User: I have two sequences and would like to understand how the antibody sits on its target, then go through some changes to it.
Target, a bacterial enamine/imine deaminase: MLRALNPASVPASPFYAQGIEVTEPQRLVFVSGQVGVDSQGRTAEGIAAQAAQAVANLGAVLAEAGLGPESITKITIYLTDPANVEPFMAAAGPTLPPDPPATTLLIVQGLAAPDLLVEIEAIAVG
Starting antibody, heavy then light variable domain: VH: QVQLVQSGSEVKKPGASVTVSCKASGYNSNLYLIHWVRQAPGQGLEWIGWIFIGDRSKNYGQKFEDRVSMTRETSISTAYMELRSLRSDDTAVYYCLTVVFDEGITFDYWGQGTLVTVSS VL: DIQMTQSPSTLSASVGDRVTITCRASQTVYYLVAWYQQKPGKAPNILIYKTKKLANGVPARFSGGGSGTEFTLTISGLQPDDFATYYCQQGYQLPITFGQGTKVEIK

Co-folded model of the target and the binder:
């Protein structure tokens, strides 16, 4: 059972819940950070393409557990450039669940390779 | 207000190429991810691919990958779709569209369509 | 590729009727289904996104439902402006795919 926690004393956001309460989960799934690299090891060119690939990779990992994106309770998003926040949201936002998860977005100095622009990790429950 | 304006209709012979343009205006038009979709006469809709106006990001449908090139000119907020080696079954109305995610709400904006006719 | 199969292909109805169009996906697309309306000679317009979310400016007589592989578009109290062709669309997996369309005609 998932319940969004959005107290009136904390500013609301259409992009994320302030918290997600989980009760009686059967499974916890921890998804390693997904990057914009396809199954052949190719890094997509540009932030929108890397975001799309990372989201697809996240979906594929969840599908191994028989879970969809609505099962995600927490997402953490790492970008390497603040100029990429808006392009990332343009590419990934339309796929956001109607009841969005708890979310942290950070700008970091870099990711595991210099051509990586985005990394997305998640916690899901079944 | 978001608007997508496409180039005019084209008549081509088999084996030729066609390029359709899609100029975006309004809000932050360089943040638009432009999808290309076609509709053959009396038929449904078929997705071709997308290109992001802001950078090199793009993705082609596997069916079209060998014949399509998508480019953009950021300074005039315009996306281009070139389809090569045209066949008669490429006759269709070609649409560009963008999906805008604004304040948690999704909006679709479509160009007016460009008829491409391929005939001998 | 994920196949989207609509039924019926053609639907005859009168003003005021409740009509339901069904769309079946060949595999789960979770909630990532949109519905479009298209009138002759014009581009499609989005009606519904994420299965049940009403797009901006769309009348409340339109509603969407379903999940997984089975999805519906319902028009409650059909109006003259609603005689058009309707398409479902999945956005879960590339390539994006559409149903073949359902033409709603005046009876």
């Amino acid at each position: 059972m998932l319940r969004a926690l959005n107290p009136a004393s904390v500013p609301a956001s259409p992009f994320y819940a302030q918290g997600i309460e989980v009760t009686e989960p059967q499974r916890l799934v921890f998804v390693s950070g997904q990057v914009g690299v396809d199954s052949q090891g190719r890094t997509a060119e540009g932030i929108a393409a890397q975001a799309a690939q990372a989201v697809a990779n996240l979906g594929a990992v969840l599908a191994e557990a028989g879970l969809g994106p609505e099962s995600i309770t927490k997402i953490t998003i790492y970008l390497t450039d603040p100029a990429n926040v808006e392009p990332f949201m343009a590419a990934a936002g339309p796929t956001l669940p109607p009841d969005p998860p708890a979310t942290t977005l950070l700008i970091v100095q870099g990711l595991a390779a210099p051509d990586l622009l985005v990394e997305i990790e998640a916690i899901a429950v079944g | 207000q978001v608007q997508l304006v496409q180039s005019g209709s084209e008549v081509k012979k088999p084996g030729a190429s066609v390029t359709v343009s899609c100029k975006a205006s309004g809000y932050n038009s360089n943040l638009y991810l432009i999808h290309w979709v076609r509709q053959a006469p009396g038929q449904g809709l078929e997705w071709i691919g997308w290109i992001f106006i802001g950078d090199r990001s793009k993705n082609y449908g596997q069916k079209f990958e060998d014949r399509v090139s998508m480019t953009r000119e950021t300074s005039i907020s315009t996306a281009y779709m070139e389809l090569r080696s045209l066949r008669s079954d490429d006759t269709a109305v070609y649409y560009c569209l963008t999906v805008v995610f604004d304040e948690g709400i999704t909006f679709d904006y479509w160009g007016q369509g460009t008829l491409v006719t391929v005939s001998s | 590729d994920i196949q989207m199969t609509q039924s019926p292909s053609t639907l005859s109805a009168s003003v005021g009727d409740r009509v339901t169009i069904t769309c079946r996906a060949s595999q789960t697309v979770y909630y990532l289904v949109a519905w479009y309306q298209q009138k002759p000679g014009k581009a499609p317009n989005i009606l519904i996104y994420k299965t049940k979310k009403l797009a901006n400016g769309v009348p409340a007589r339109f509603s969407g439902g379903g999940s997984g592989t089975e999805f519906t578009l319902t028009i409650s109290g059909l109006q003259p402006d609603d005689f058009a062709t309707y398409y479902c669309q999945q956005g879960y997996q590339l390539p994006i795919t559409f149903g073949q369309g359902t033409k709603v005609e005046i009876k």
Where does the binding surface lie?

Model: Residues are numbered sequentially along each chain. No experiment stands behind any of this: the structures and the effects on binding are all computed.

In the modelled complex, heavy W50, F52, D55 and S57 (CDR-H2) cover target E45 to A49, and F52 also reaches P87. The side chain of D55 hydrogen-bonds to the backbone of I47, and that of S57 to several backbone positions nearby. Heavy L31 and L33 (CDR-H1) pack along the target helix at E86, P87 and A91. Heavy V99 and F101 (CDR-H3) meet P94, with F101 also against F15, M89, G93 and L96. On the light chain, Y30 and Y31 (CDR-L1) cover L67 to E70 and the proline-rich stretch L96 to P98. Y31 also hydrogen-bonds to the backbone of T95, and K50 (CDR-L2) to that of L96. This design is the first reference.

User: What does heavy F52W + heavy R56K + heavy S57D + light Y31F do?

Model: This variant is predicted to be strongly deleterious, so the reference stays. The model finds no reliable placement for it, which leaves no new contacts to compare. In the reference, F52 packs on A48 and P87, R56 only grazes E45, S57 bonds along E45 to A49, and Y31 joins packing to its T95 hydrogen bond. One likely factor is that F31 lacks the hydroxyl needed for that bond, though the four substitutions cannot be separated.

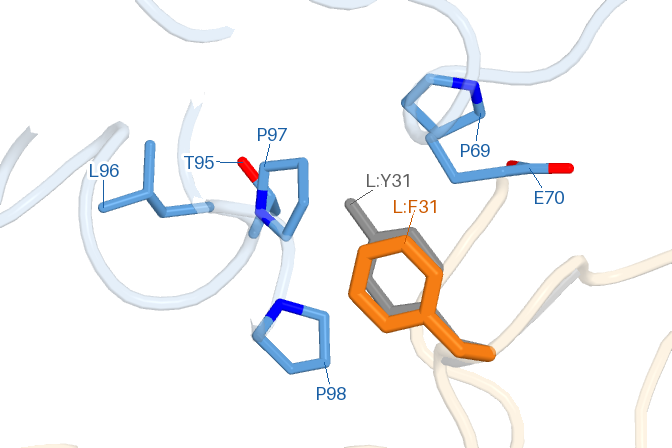
Light Y31F near target P69, E70 and T95 to P98, laid onto the earlier pose, with the old side chain gray, the new one orange and the target blue. In every panel, a dashed line is a polar contact in that particular model; the discussion ignores those that don't recur across predictions.

User: And heavy N28V + heavy L31Y + light Y31G?

Model: Predicted to be deleterious; the reference is unchanged. Heavy Y31 still packs on E86 and P87, as L31 does, while V28 loses a slight touch on E86. The light chain changes more: G31 has no steady contact where Y31 covered P69, E70 and L96 to P98 and bonded to T95. Heavy L33 also loses A91, and light Y30 its hydrogen bond to L67, while light K53 gains one to the backbone of P98. Probably the missing side chain at light 31 matters, since glycine has nothing to pack with.

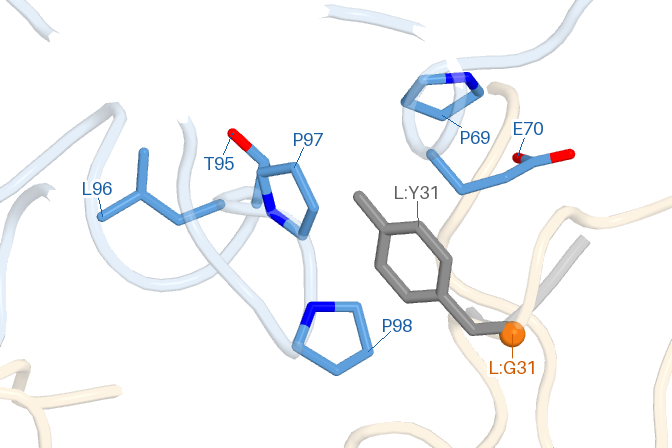
Light Y31G beside target P69, E70 and T95 to P98.

User: Suppose the substitutions are heavy L33I + heavy W50L + light Y31M.

Model: A large deleterious effect is predicted, and none of the three is kept. The modelled complex is too uncertain to read contacts from. What is put at risk is L33 on A91, W50 on A48 and A49, and the packing and T95 hydrogen bond of light Y31. Leucine is smaller than tryptophan, so L50 may cover less of the two alanines, but its share of the loss is unknown.

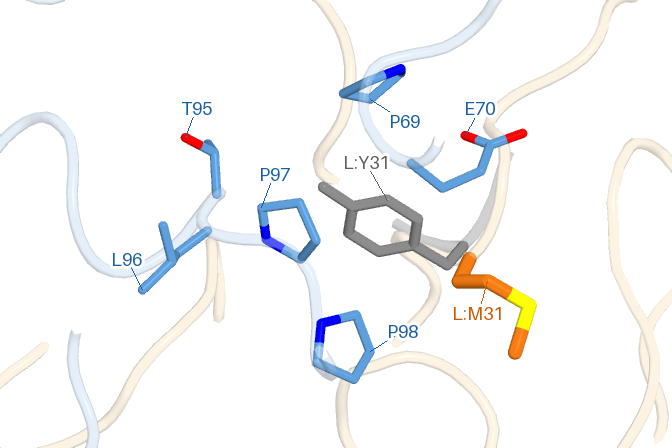
Light Y31M laid onto the earlier pose, with target P69, E70 and T95 to P98.

User: What about heavy R56V + heavy T106I + heavy D108A?

Model: This one is predicted to be beneficial, and all three substitutions enter the reference. At the edge of CDR-H2, R56 only brushes E45, whereas V56 packs on it. In CDR-H3, T106 hardly meets P94, whereas I106 packs against it. Position 108 has no steady target contact before or after. The gain plausibly comes from added nonpolar packing at 56 and 106, but the variant doesn't divide the credit.

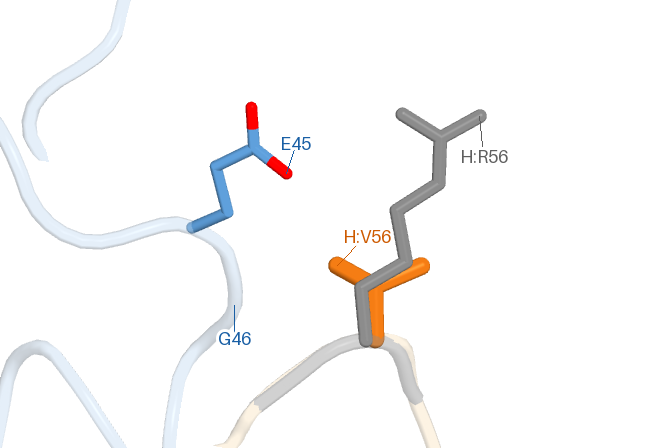
Heavy R56V near target E45 and G46.

User: With those in place, how does heavy L31V + heavy S57A + heavy F101Y + light L32I fare?

Model: It is predicted to be strongly deleterious, and the reference holds. No trustworthy arrangement emerges from the model. The reference has L31 on E86 and P87, F101 on F15, G93, P94 and L96, and light L32 on T95. S57 packs on G46, A48 and A49, and its side chain hydrogen-bonds to the backbone from E45 to A49. Alanine has no hydroxyl, so A57 cannot make those bonds; that may be part of the cost.

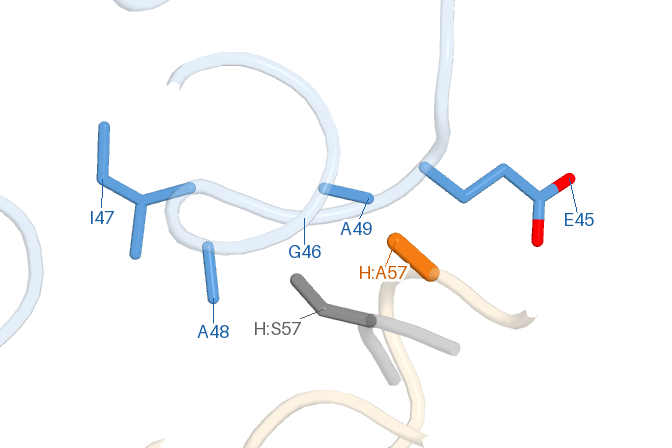
Heavy S57A laid onto the earlier pose, with target E45 to A49.

User: Now heavy F101Y + heavy I106Q + light Y30S.

Model: Again the prediction is strongly deleterious, and nothing is carried forward. The new interface can't be modelled with confidence. The side chains replaced are F101, against F15, G93, P94 and L96; I106, on P94; and light Y30, which packs on L67, G68 and P69 and bonds to the backbone of L67. Polar Q106 probably suits nonpolar P94 less well than isoleucine, though it changes alongside two others.

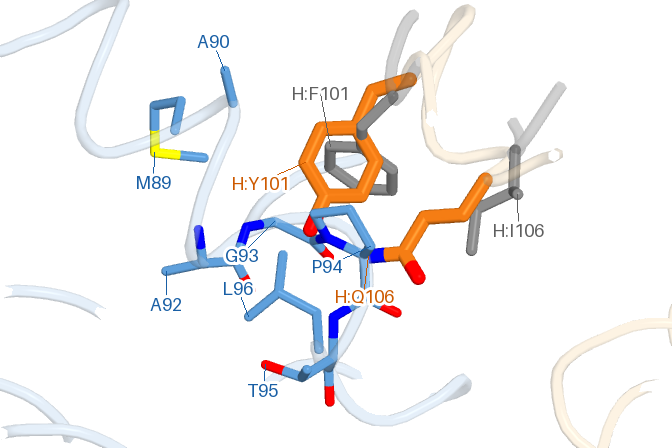
Heavy F101Y and I106Q laid onto the earlier pose, near target M89, A90 and A92 to L96.

User: How about heavy L33M + heavy G104F + light Y31R + light K50E?

Model: The predicted effect is deleterious by a wide margin, so the reference remains. The model doesn't commit to a binding arrangement here. Before the change, L33 packs on A91, G104 lightly meets P14 and F15, light Y31 covers P69 and L96 to P98, and light K50 bonds to the backbone of P94 and L96. Phenylalanine is far larger than glycine, so F104 may crowd the P14 and F15 loop. The other three could matter as much.

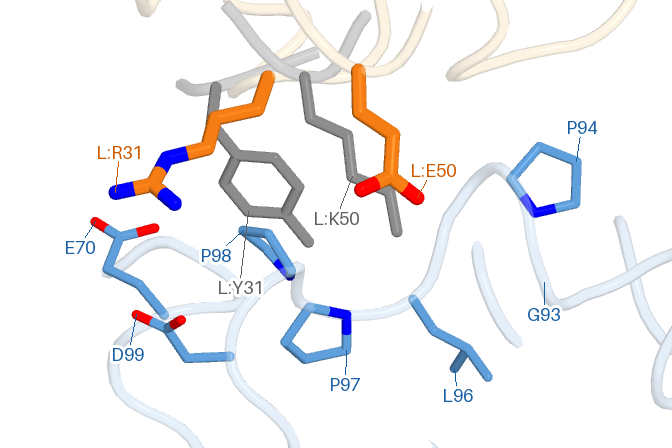
Light Y31R and K50E near target E70, G93, P94, L96 to P98 and D99.

User: Try heavy E103D + light T51A + light G91S.

Model: This variant is predicted to be beneficial, and D103, A51 and S91 join the reference. The contacts don't show why. Heavy 103, in CDR-H3, touches P14 and F15 only slightly with either acid, and light 51 and 91 have no steady target contact before or after. The improvement belongs to the set, without a visible cause.

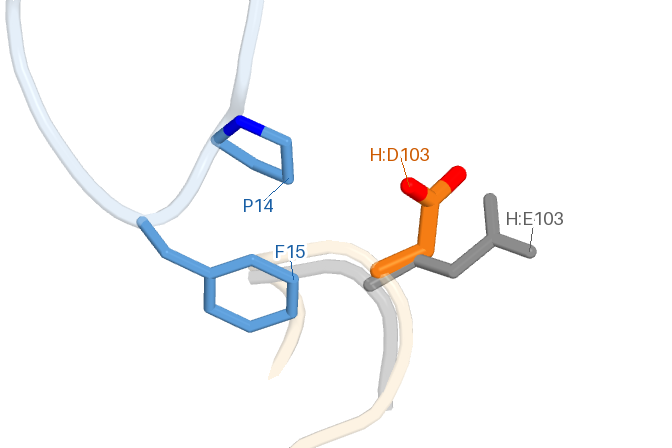
Heavy E103D near target P14 and F15.

User: What happens with heavy L31E + heavy V56D + heavy S57F + heavy F101R?

Model: A strongly deleterious result is predicted, and the reference stays put. The antibody also settles in a different pose. E31 leaves E86 and P87 for a faint touch on A12, S13 and P14. F57 gives up the hydrogen bonds along E45 to A49 and packs on F15, E86 and M89. R101 loses F101's packing and only skims A4, N6, P98 and P100. D56, no longer packed on E45, lies near E86; repulsion between these two negative charges is a likely contributor.

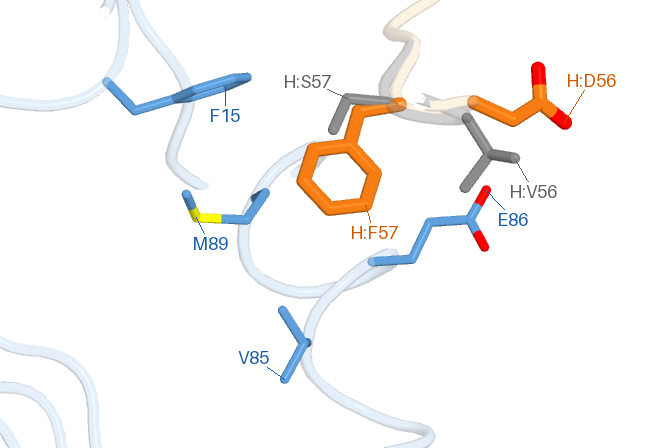
Heavy S57F and V56D with target F15, V85, E86 and M89, the old binder laid onto the new pose.

User: And heavy F52M + heavy I53L + heavy V99I + light K53M?

Model: Predicted to be neutral, so the reference is kept as it was. The contacts are equally steady: M52 packs on A48 and P87 like F52, I99 packs on P94 like V99, light 53 barely meets P98 either way, and heavy 53 has no steady contact. The heavy-chain swaps all exchange one nonpolar side chain for another, which may be why so little changes.

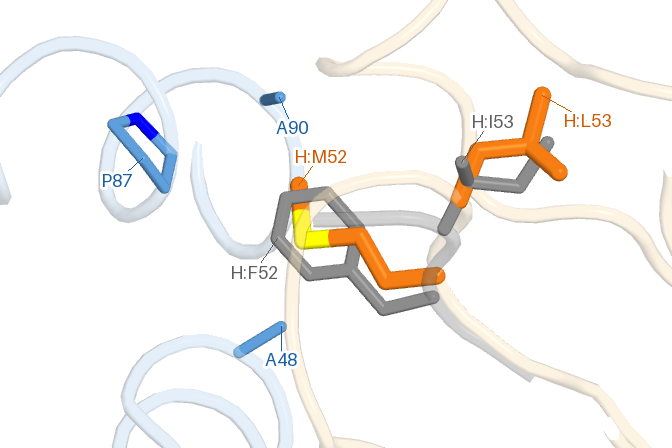
Heavy F52M and I53L near target A48, P87 and A90.

User: Next, heavy N30K + heavy L31N + heavy I53L + light I96W.

Model: The prediction is beneficial, and all four are carried forward. Only position 31 shows a contact change: L31 packs on E86 and P87, while N31 keeps P87 and gains a hydrogen bond to E86. The polar asparagine plausibly suits the charged E86 better than leucine does. Heavy 30, heavy 53 and light 96 have no steady target contact before or after, so any contribution from them goes unexplained.

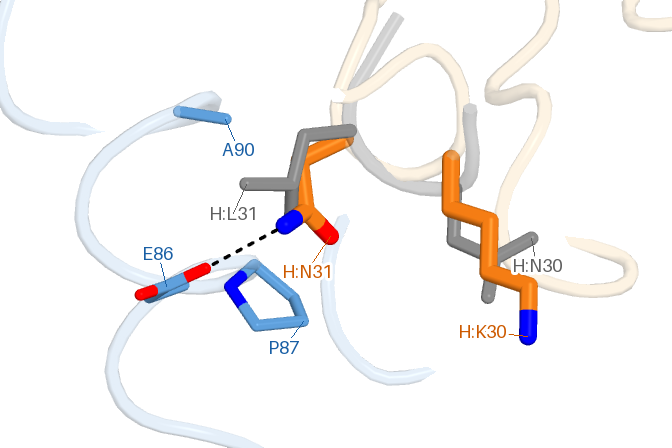
Heavy L31N and N30K near target E86, P87 and A90.

User: From that reference, what about heavy N31Q + heavy K58M + heavy F101V + heavy D103M?

Model: It is predicted to be deleterious, and the reference stands. Q31 loses the hydrogen bond to E86 and only skims P87 and A90. V101 keeps G93 and P94 but gives up F15 and L96, and L33 loses its packing on A90. Positions 58 and 103 keep their slight contacts, with A49 and with P14 and F15. Valine is smaller than phenylalanine, which probably explains the shorter reach at 101.

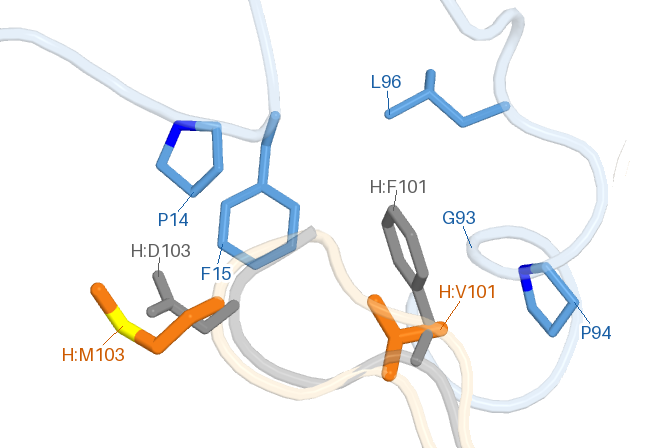
Heavy F101V and D103M near target P14, F15, G93, P94 and L96.

User: Does heavy L33P + heavy D55K + heavy F101V + light K50P do any better?

Model: No, it is predicted to be strongly deleterious, and the reference is retained. Its binding pose is left unresolved. The substitutions remove L33 from A90 and A91, F101 from its pocket of F15, G93, P94 and L96, D55 from G46 and the I47 backbone, and light K50 from P98 and the L96 backbone. Proline's side chain cannot hydrogen-bond, so P50 cannot replace lysine's link to L96. That is one possible cause among several.

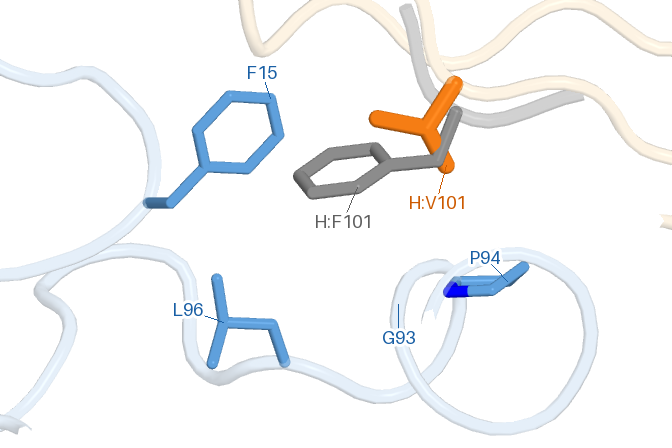
Heavy F101V laid onto the earlier pose, with target F15, G93, P94 and L96.

User: Consider heavy N28V + heavy L33I + heavy F52K.

Model: The variant is predicted to be strongly deleterious, leaving the reference as it is. The model offers no dependable pose. In the reference, N28 lightly touches E86, L33 packs on A90 and A91, and F52 packs on A48 and P87. K52 would bring a positive charge to a nonpolar spot, a plausible problem, although I33 and V28 may also contribute.

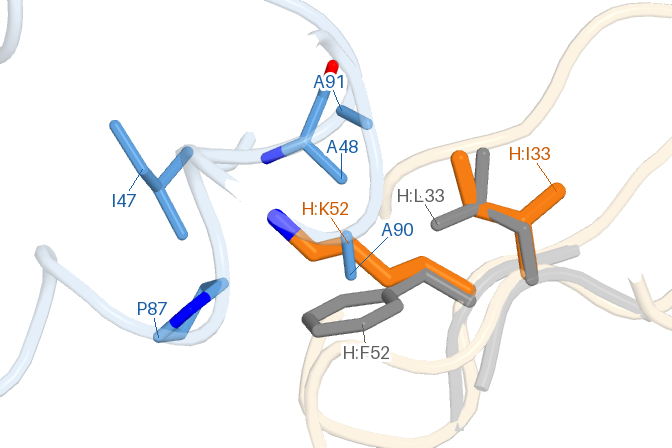
Heavy F52K and L33I laid onto the earlier pose, near target I47, A48, P87, A90 and A91.

User: What of heavy N31Y + heavy L33A + heavy F52M + heavy V56T?

Model: A deleterious effect is predicted, and none of these is adopted. Y31 packs on E86 and P87 but lacks N31's hydrogen bond to E86. A33 has no steady contact, where L33 packed on A90 and A91. M52 shifts onto those two alanines while keeping A48, and T56 only grazes E45 and G46. D55 gains a hydrogen bond to the backbone of A48. Alanine is probably too small to fill leucine's place at 33.

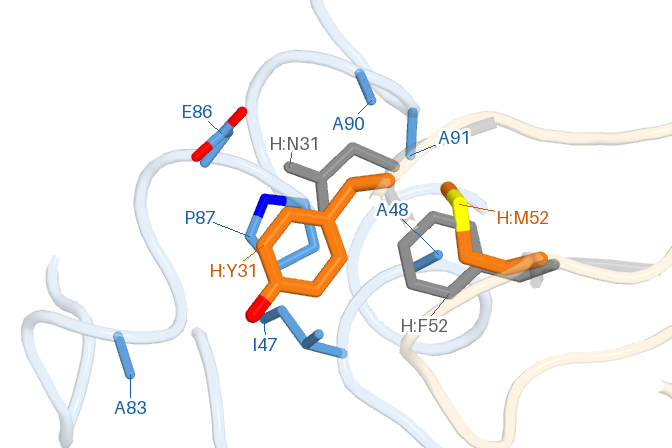
Heavy F52M and N31Y near target I47, A48, A83, E86, P87, A90 and A91.

User: And heavy L33F + heavy F101Y + heavy D103F + light Y30V?

Model: This is predicted to be deleterious, so the reference doesn't move. F33 keeps A90 and A91 and adds A48, and heavy S29 gains a hydrogen bond to E86. Against that, Y101 loses L96, and light V30 keeps only P69, without L67 or G68. W50 loses A48, V99 loses P94 and light K50 loses P98. F103 touches P14 and F15 as slightly as D103. Valine has no polar group to restore tyrosine's hydrogen bond to L67, which may be part of the loss.

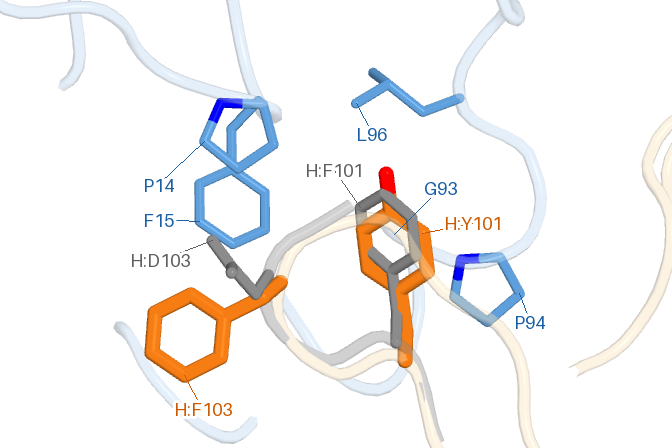
Heavy F101Y and D103F near target P14, F15, G93, P94 and L96.

User: How does heavy N28V + heavy F52S + heavy I106E + light Y31L come out?

Model: Predicted to be strongly deleterious; the reference is unchanged. S52 barely meets A48 and loses P87, E106 hardly touches P94, and V28 has no steady contact. Light L31 keeps only P98 of Y31's broad contact and loses the T95 hydrogen bond. D55 swaps its packing on G46 for a bond to the backbone of A48, and light Y30 adds E70. Smaller side chains replace aromatic ones at heavy 52 and light 31, which likely accounts for some of the lost packing.

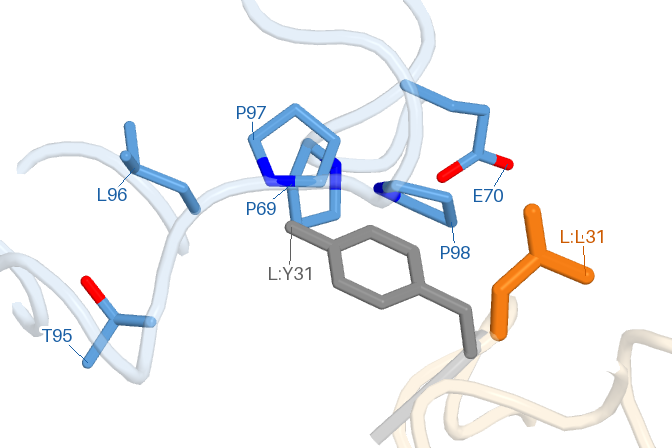
Light Y31L near target P69, E70 and T95 to P98.

User: So which design is the best overall?

Model: It is the reference carrying heavy N30K, L31N, I53L, R56V, E103D, T106I and D108A, with light T51A, G91S and I96W. It is predicted to bind far better than the starting design, with a confidently modelled interface.
Final antibody, heavy then light variable domain: VH: QVQLVQSGSEVKKPGASVTVSCKASGYNSKNYLIHWVRQAPGQGLEWIGWIFLGDVSKNYGQKFEDRVSMTRETSISTAYMELRSLRSDDTAVYYCLTVVFDDGIIFAYWGQGTLVTVSS VL: DIQMTQSPSTLSASVGDRVTITCRASQTVYYLVAWYQQKPGKAPNILIYKAKKLANGVPARFSGGGSGTEFTLTISGLQPDDFATYYCQQSYQLPWTFGQGTKVEIK

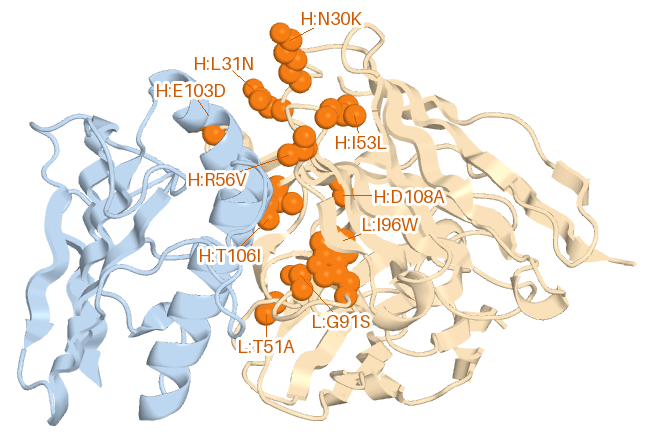
The whole final complex, target pale blue and antibody pale orange, with the side chains that differ from the start as orange spheres.

User: What does this target want from a binder?

Model: The predictions favor a broad nonpolar surface, pinned by hydrogen bonds to the target's backbone. Most substitutions were tested together, so these are leanings, not isolated effects.

On the light chain, tyrosine at 31 looks central: phenylalanine, glycine, methionine, arginine and leucine all appear only in losing variants. Tyrosine at 30 and lysine at 50 also combine packing with a backbone bond, and no replacement tried there is in a winning variant.

On the heavy chain, 101 favors phenylalanine against F15, G93, P94 and L96; tyrosine, valine and arginine all come with losses. Position 33 favors leucine against A90 and A91, and neither smaller nor larger replacements help. Position 52 wants a nonpolar side chain on A48 and P87: methionine is tolerated in one neutral variant, while lysine and serine sit in strongly losing ones. Serine at 57 and aspartate at 55 supply backbone bonds around E45 to A49. Small nonpolar side chains suit 56 and 106, valine on E45 and isoleucine on P94, and asparagine suits 31, beside E86.

What to avoid is added negative charge near E45 and E86, polar or charged groups facing P94, and trimming the large side chains that fill the surface. Several favorable substitutions, such as those at light 51, 91 and 96, touch nothing steadily on the target, so contacts alone don't explain the whole predicted gain.